# Redesigning a nanobody against a bacterial HicB protein

The target is a putative HicB protein from bacteria.

Target sequence: MIYKGYEAVIEYDEEDQILVGRVINTKDIIVFDGLSVDEIKQSFHQVIDEYLADCQQFNKTPSQMTSNQLT

Starting nanobody, numbered sequentially from its first residue: QVQLVETGGGLVQAGGSLRLSCAASGNISRIKLMGWYRQAPGKQRELVAAITRRGAAVYADSVQGRFTISRDNAKNAVYLQMNSLTPEDTAVYFCNARETLIILEGVDQDYWGQGTQVTVSS

Both the structures and the outcomes below are computed at the binding interface, not measured in a laboratory.

## 1. Glycine in place of Thr100

Put simply, glycine in place of Thr100 is predicted to make this binder stick to the target less tightly. Thr100 sits in CDR3, the binder's longest contact loop, and only grazes the target's Asp54. Glycine has no side chain to reach even that far. It is also the most flexible residue, so a looser loop may contribute to the loss.

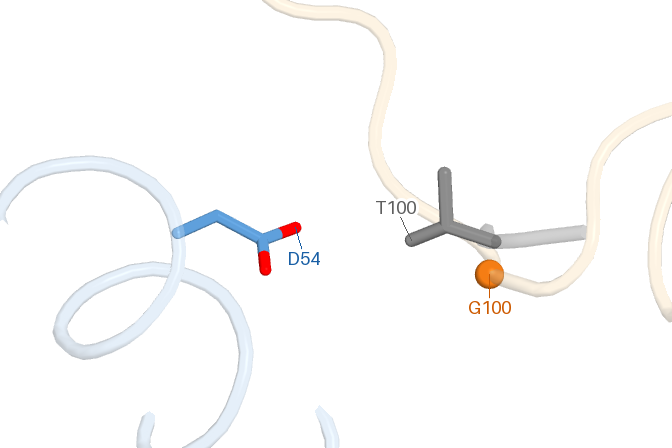
Glycine in place of the binder's Thr100, near the target's Asp54; in the close-ups the old side chain is gray, the new one orange and the target's residues blue. In every panel, a dashed line is a polar contact in that particular model; some don't hold up in repeat predictions, and the text doesn't count them.

## 2. Lysine in place of Arg54, valine in place of Ala56 and valine in place of Leu101

Seemingly, the predicted affinity of this triple variant is far lower than that of the running best. In CDR2, Arg54 forms salt bridges with the target's Asp33 and Glu39, while Ala56 rests against Val20 and Asp33. In CDR3, Leu101 covers Phe32. With all three changed, the model no longer settles on a reliable placement of the binder, so there are no new contacts to interpret. Which substitution does the damage remains open.

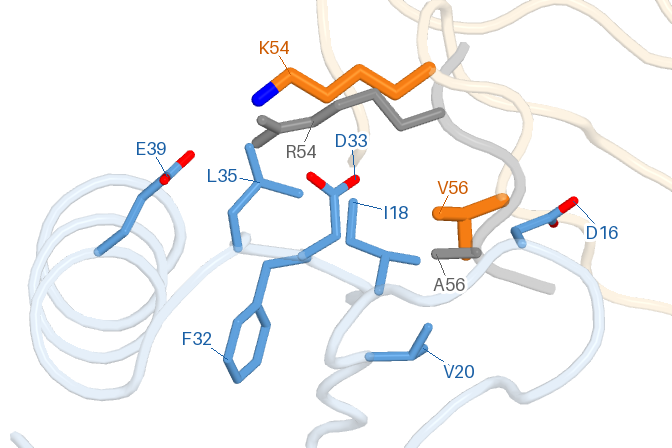
Lysine in place of the binder's Arg54 and valine in place of Ala56, with the target's Ile18, Val20, Asp33 and Glu39 among the residues shown.

## 3. Glutamate in place of Leu104

Glutamate in place of Leu104: a worse binder, by prediction. Leu104, in CDR3, nestles among the target's Asp28, Tyr51, Asp54 and Phe58. Glutamate keeps Asp28 and Tyr51 but loses Phe58, and its negative charge now lies close to that of Asp54. Putting an acid where a greasy side chain sat, beside other acids, probably explains the drop.

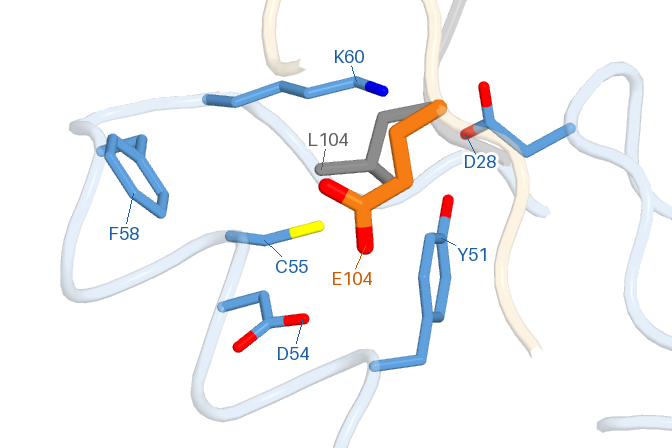
Glutamate in place of the binder's Leu104, beside the target's Asp28, Tyr51, Asp54 and Phe58.

## 4. Leucine in place of Arg54

If leucine replaced Arg54 in CDR2, predicted binding would probably be about the same. The salt bridges with the target's Asp33 and Glu39 disappear, yet leucine still lies against Ile18 and Asp33 and adds contact with Leu35. The extra greasy contact may make up for the lost charge pairing. The running best remains the starting nanobody.

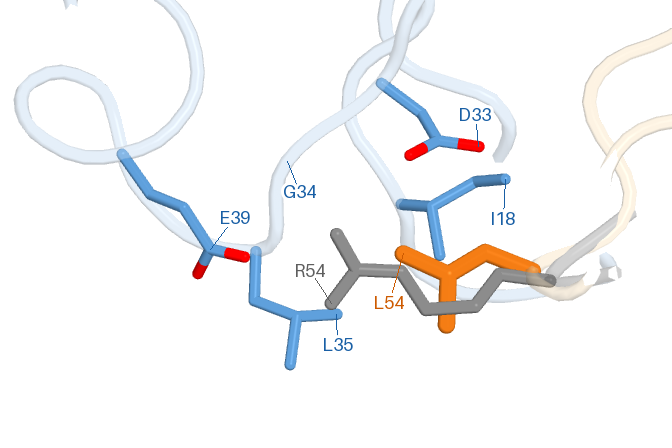
Leucine in place of the binder's Arg54, with the target's Ile18, Asp33, Leu35 and Glu39.

## 5. Proline in place of Ala57

If the binder is given proline in place of Ala57, it will likely bind the target about as well as before. Ala57, in CDR2, has no steady contact with the target, and proline gains only a glancing one with Val31. With so little at stake on either side, a flat prediction is unsurprising.

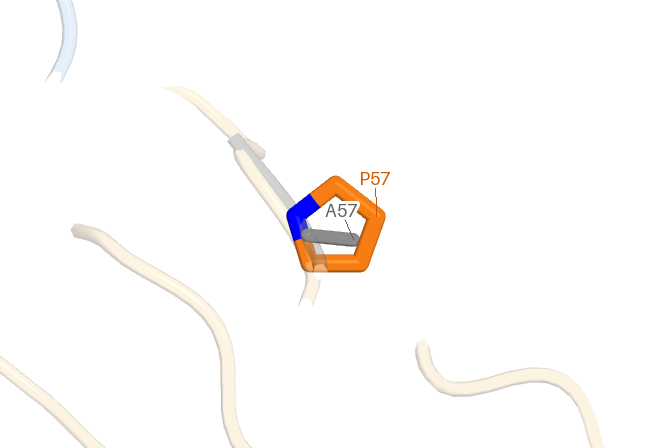
Proline in place of the binder's Ala57, with no target residue close enough to be drawn.

## 6. Aspartate in place of Ala57

Put simply, aspartate in place of Ala57 is predicted to make this binder stick to the target more tightly. The position goes from no steady contact to two interactions with the target's Arg22, on a strand: a salt bridge from the side chain and a hydrogen bond from the binder's backbone. The pairing of opposite charges is the likely reason. Asp57 is carried forward in the new running best.

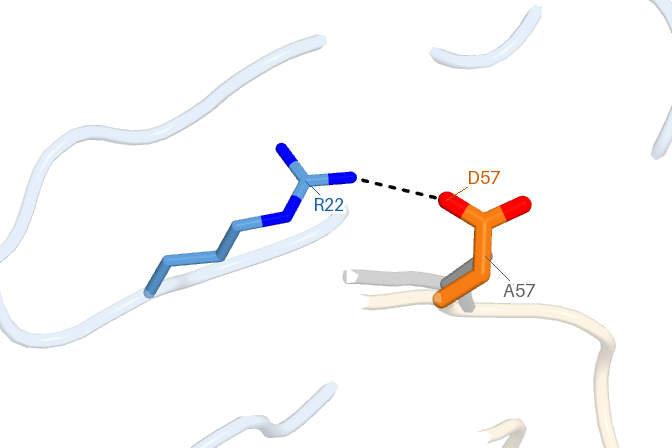
Aspartate in place of the binder's Ala57, facing the target's Arg22.

## 7. Tyrosine in place of Arg54

Seemingly, the predicted affinity of the variant with tyrosine in place of Arg54 is far lower than that of the running best. Tyrosine still touches the target's Ile18 and Asp33 but cannot form the salt bridges with Asp33 and Glu39. That loss is not a full explanation, because leucine gives them up too and comes out level. Unlike leucine, though, tyrosine gains no contact with Leu35.

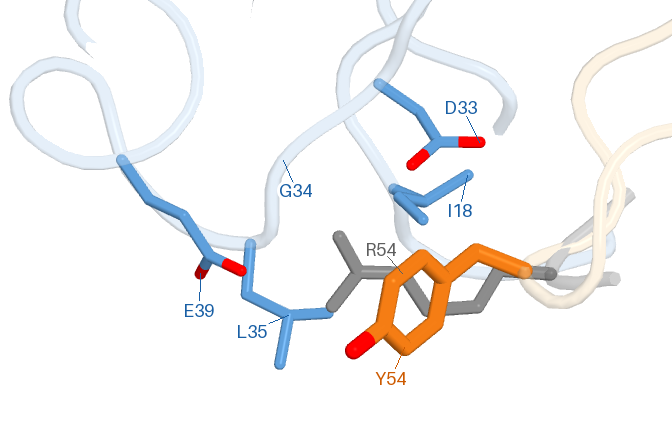
Tyrosine in place of the binder's Arg54, with the target's Ile18, Asp33, Leu35 and Glu39.

## 8. Aspartate in place of Glu99, isoleucine in place of Leu104 and isoleucine in place of Val107

These three CDR3 substitutions together: a better binder, by prediction. Residue 99 has no steady contact with the target before or after. Ile104 keeps Asp28, Tyr51 and Asp54 but gives up Phe58, while Ile107 holds the same two neighbors as Val107, Phe58 and Lys60. The contacts therefore do not explain the gain, and the credit cannot be divided. All three join Asp57 in the running best.

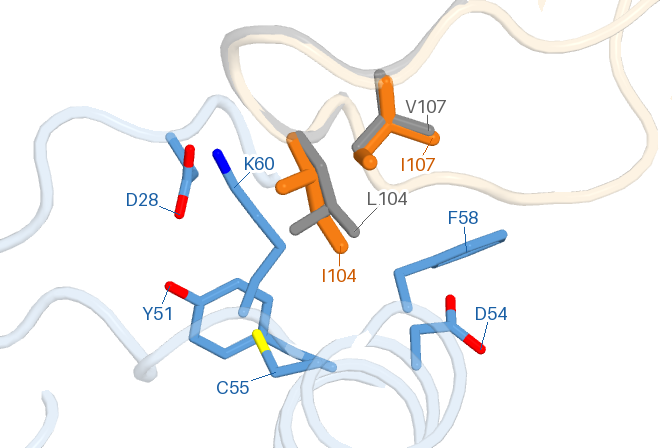
Isoleucine in place of the binder's Leu104 and Val107, with the target's Asp28, Tyr51, Asp54, Phe58 and Lys60.

## 9. Glycine in place of Ala56, alanine in place of Asp57 and leucine in place of Ile104

If these three substitutions were made, predicted binding would probably be severely compromised. Gly56 loses Asp33 and keeps only a faint touch on Val20. Ala57 gives up both interactions with the target's Arg22, and Leu104 regains Phe58. Losing the charge pairing at 57 plausibly contributes, but the shares of the three remain unknown.

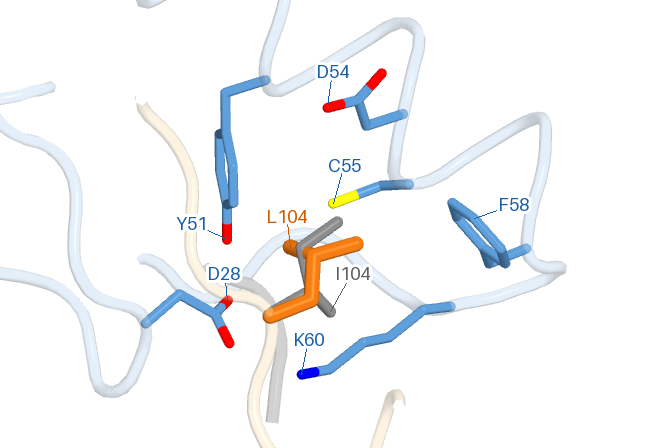
Leucine in place of the binder's Ile104, with the target's Asp28, Tyr51, Asp54 and Phe58.

## 10. Phenylalanine in place of Ile102

If the binder is given phenylalanine in place of Ile102, it will likely bind the target worse. Ile102, in CDR3, fits against the target's Ile30, Val47, Glu50 and Tyr51. Phenylalanine drops Val47 and touches Asp54 instead, while the neighboring Leu101 trades Phe32 for Val47. The larger ring may simply be too big for this spot.

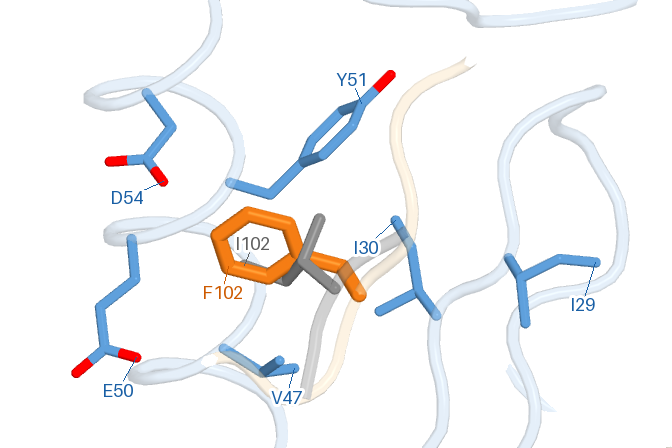
Phenylalanine in place of the binder's Ile102, with the target's Ile30, Val47, Glu50, Tyr51 and Asp54.

## 11. Valine in place of Leu33

Put simply, valine in place of Leu33 is predicted to make this binder stick to the target far less tightly. Leu33 belongs to CDR1 and makes only slight contact with the target's Val31. With valine, the model cannot place the binder dependably. So small a contact does not explain so large a loss; the shorter side chain may instead disturb the binder's own packing.

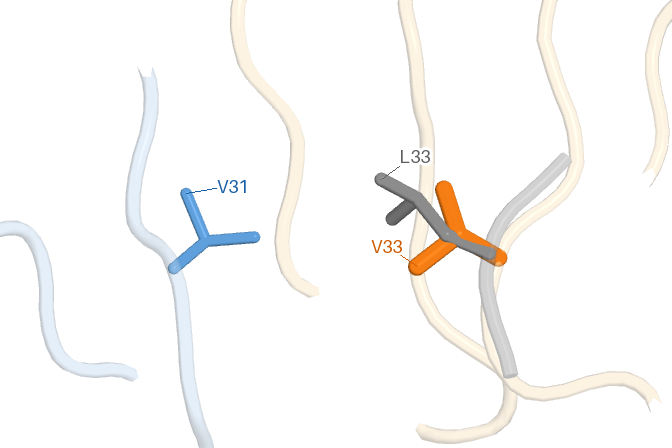
Valine in place of the binder's Leu33, near the target's Val31.

## 12. Serine in place of Arg54, threonine in place of Asp57 and valine in place of Ile103

Seemingly, the predicted affinity of this triple variant is far lower than that of the running best. Arg54 and Asp57 supply the salt bridges from CDR2, to the target's Asp33 and Glu39 and to Arg22. Ile103, in CDR3, lies against Ile29 and is hydrogen-bonded to it, backbone to backbone. The variant has no dependable modelled placement. Losing charged partners at both 54 and 57 may matter, but the three effects cannot be separated.

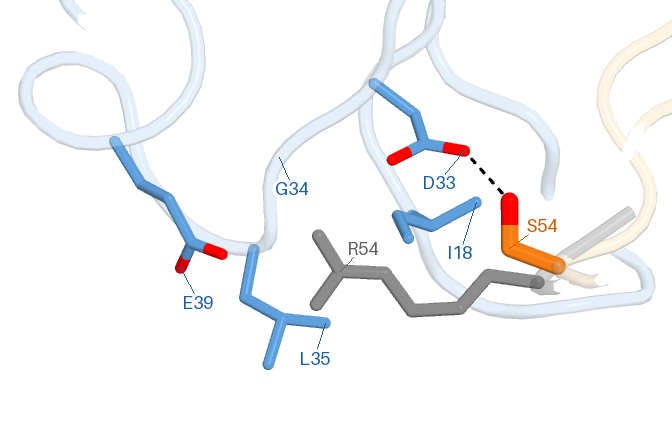
Serine in place of the binder's Arg54, with the target's Ile18, Asp33, Leu35 and Glu39.

## 13. Threonine in place of Arg54, leucine in place of Ala56 and aspartate in place of Ile104

These three substitutions together: a far worse binder, by prediction. They remove the charge at 54, enlarge the small residue at 56 and put an acid at 104, close to the target's Asp28 and Asp54. Once more the model finds no trustworthy placement. The acid among acids is a plausible contributor, though not one this design isolates.

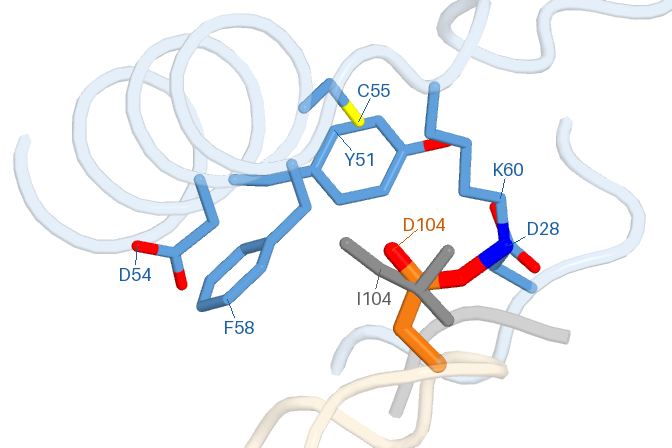
Aspartate in place of the binder's Ile104, with the target's Asp28, Tyr51, Asp54 and Phe58.

## 14. Lysine in place of Ile104

If lysine replaced Ile104, predicted binding would probably be compromised. Lysine does find partners: a salt bridge with the target's Asp28 and a hydrogen bond to the backbone of Thr61. But contact with Tyr51 and Asp54 goes, and the neighboring Glu105 loses its backbone hydrogen bonds to Asp28 and Lys60. The new charge pairing apparently does not repay those losses.

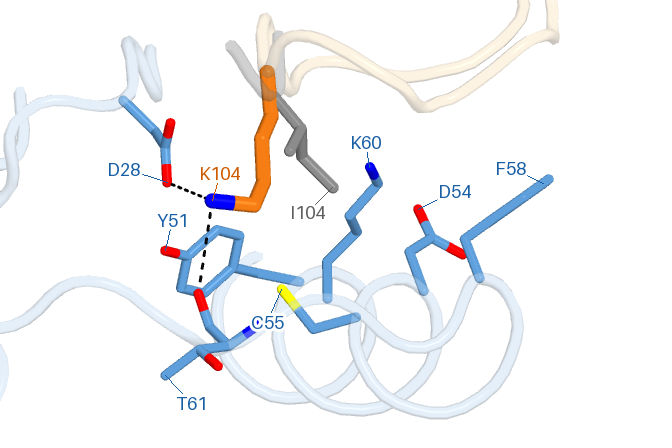
Lysine in place of the binder's Ile104, with the target's Asp28, Tyr51, Asp54, Lys60 and Thr61.

## 15. Tryptophan in place of Asp57

If the binder is given tryptophan in place of Asp57, it will likely bind the target about as well as the running best. The salt bridge with the target's Arg22 is lost, but the backbone hydrogen bond stays, and the broad ring lies against Arg22. Contact between an aromatic ring and a positive charge can be favorable, which may balance the account. Asp57 stays in the running best.

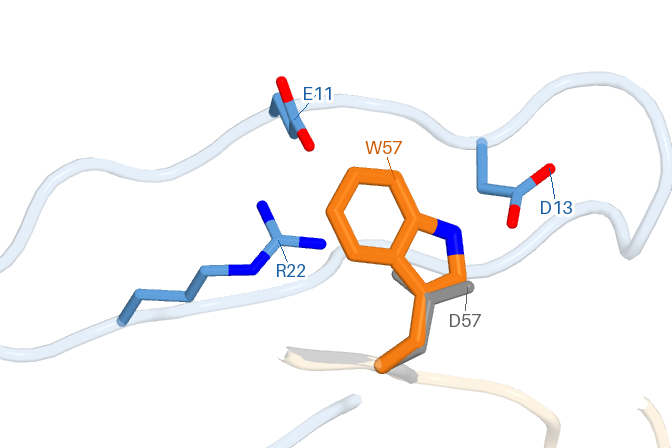
Tryptophan in place of the binder's Asp57, with the target's Glu11, Asp13 and Arg22.

## 16. Tyrosine in place of Ile104

Put simply, tyrosine in place of Ile104 is predicted to make this binder stick to the target less tightly. Tyrosine touches the target's Tyr51, Asp54 and Phe58 and gains a hydrogen bond to Asp54. It loses Asp28, however, and nearby Glu105 and Ile107 both let go of Lys60. Its bulk probably pushes the neighboring loop residues out of place.

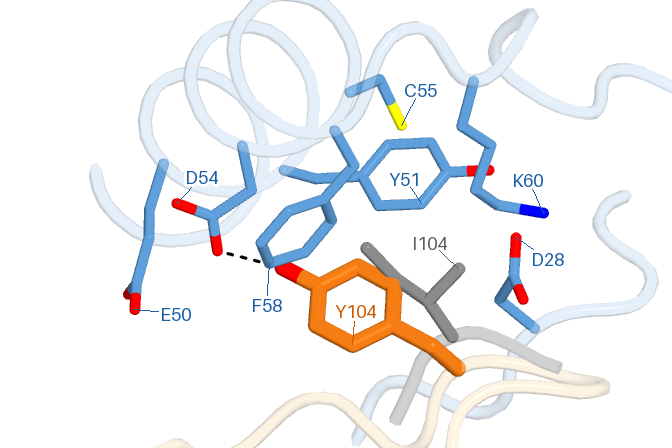
Tyrosine in place of the binder's Ile104, with the target's Asp28, Tyr51, Asp54, Phe58 and Lys60.

## 17. Valine in place of Ile107

Seemingly, the predicted affinity of the variant with valine in place of Ile107 is about the same as that of the running best. Both side chains, in CDR3, rest against the target's Phe58 and Lys60, although Glu105 loses its backbone hydrogen bond to Lys60. The two residues are both greasy and differ little in size, which fits the level result. Ile107 is kept.

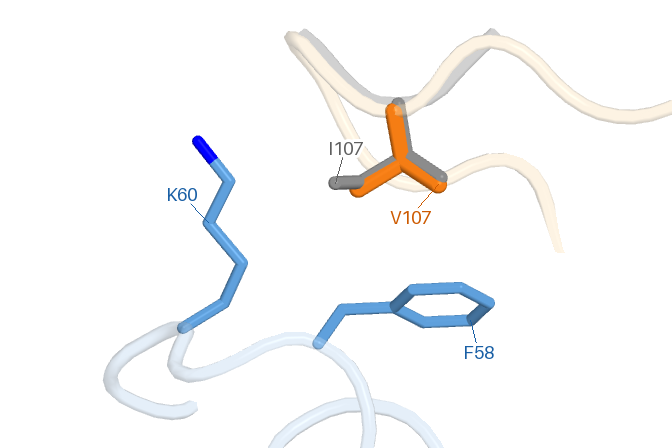
Valine in place of the binder's Ile107, with the target's Phe58 and Lys60.

## 18. Glycine in place of Asp110

Glycine in place of Asp110: a better binder, by prediction. This residue lies near the end of CDR3 and has no steady contact with the target, either as aspartate or as glycine. The contacts therefore offer no explanation for the gain. Gly110 is carried forward in the new running best.

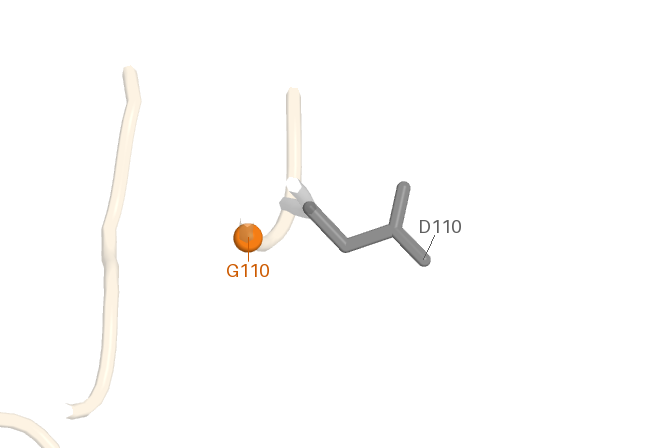
Glycine in place of the binder's Asp110, with no target residue close enough to be drawn.

## 19. Glycine in place of Asp57, tyrosine in place of Ile102 and valine in place of Ile104

If these three substitutions were made, predicted binding would probably be severely compromised. Gly57 keeps the backbone hydrogen bond to the target's Arg22 but not the salt bridge. Tyr102 gains hydrogen bonds to Asp54 and the backbone of Glu50 yet loses Val47, and Val104 loses Asp54 and Lys60. The new polar contacts evidently do not compensate, though no single substitution can be blamed.

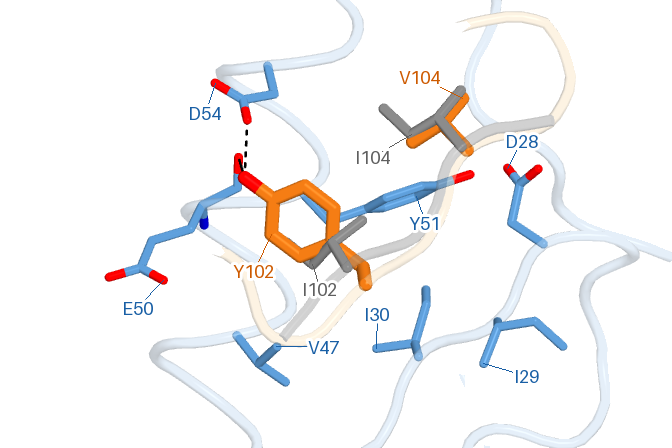
Tyrosine in place of the binder's Ile102 and valine in place of Ile104, with the target's Ile30, Val47, Glu50, Tyr51 and Asp54.

## The best design

The best design is the eighteenth, predicted to bind far better than the starting nanobody. It carries Asp57, Asp99, Ile104, Ile107 and Gly110.

Final sequence: QVQLVETGGGLVQAGGSLRLSCAASGNISRIKLMGWYRQAPGKQRELVAAITRRGADVYADSVQGRFTISRDNAKNAVYLQMNSLTPEDTAVYFCNARDTLIIIEGIDQGYWGQGTQVTVSS

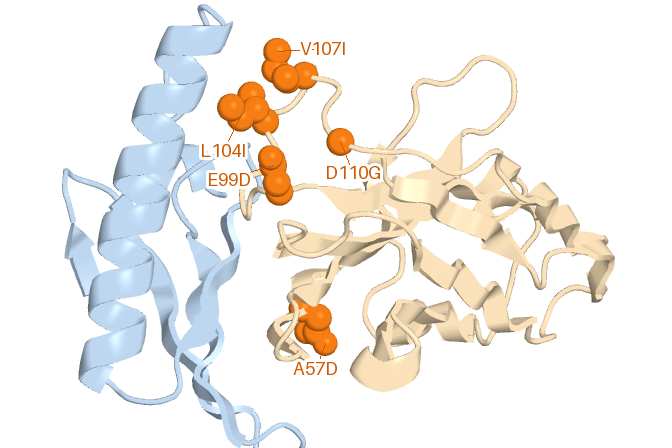
The whole final complex, with the target in pale blue, the binder in pale orange and the side chains that differ from the start as orange spheres.

## What this target wants from a binder

The predictions favor a greasy CDR3 flanked by a charged CDR2. At 104, a mid-sized greasy residue suits the patch around the target's Asp28, Tyr51 and Asp54. Glutamate, lysine and tyrosine each fare worse there alone, even when they gain a polar partner. Isoleucine is the choice in the best design, but its edge over leucine is never tested by itself. At 102, isoleucine is favored over the larger phenylalanine. At 107, valine and isoleucine serve about equally against Phe58 and Lys60.

In CDR2, position 57 should engage Arg22. Aspartate does so with its charge and tryptophan with its ring, to similar predicted effect, while proline gains nothing over alanine. At 54, arginine or leucine will do, but tyrosine is best avoided. Serine, threonine and lysine appear there only in failing combinations, so their own effects are uncertain, as are those of every change tried at 56, 101 and 103.

Finally, residues with little or no contact still count. The predictions favor keeping Leu33 and Thr100 and placing glycine at 110, even though the contacts explain little of why.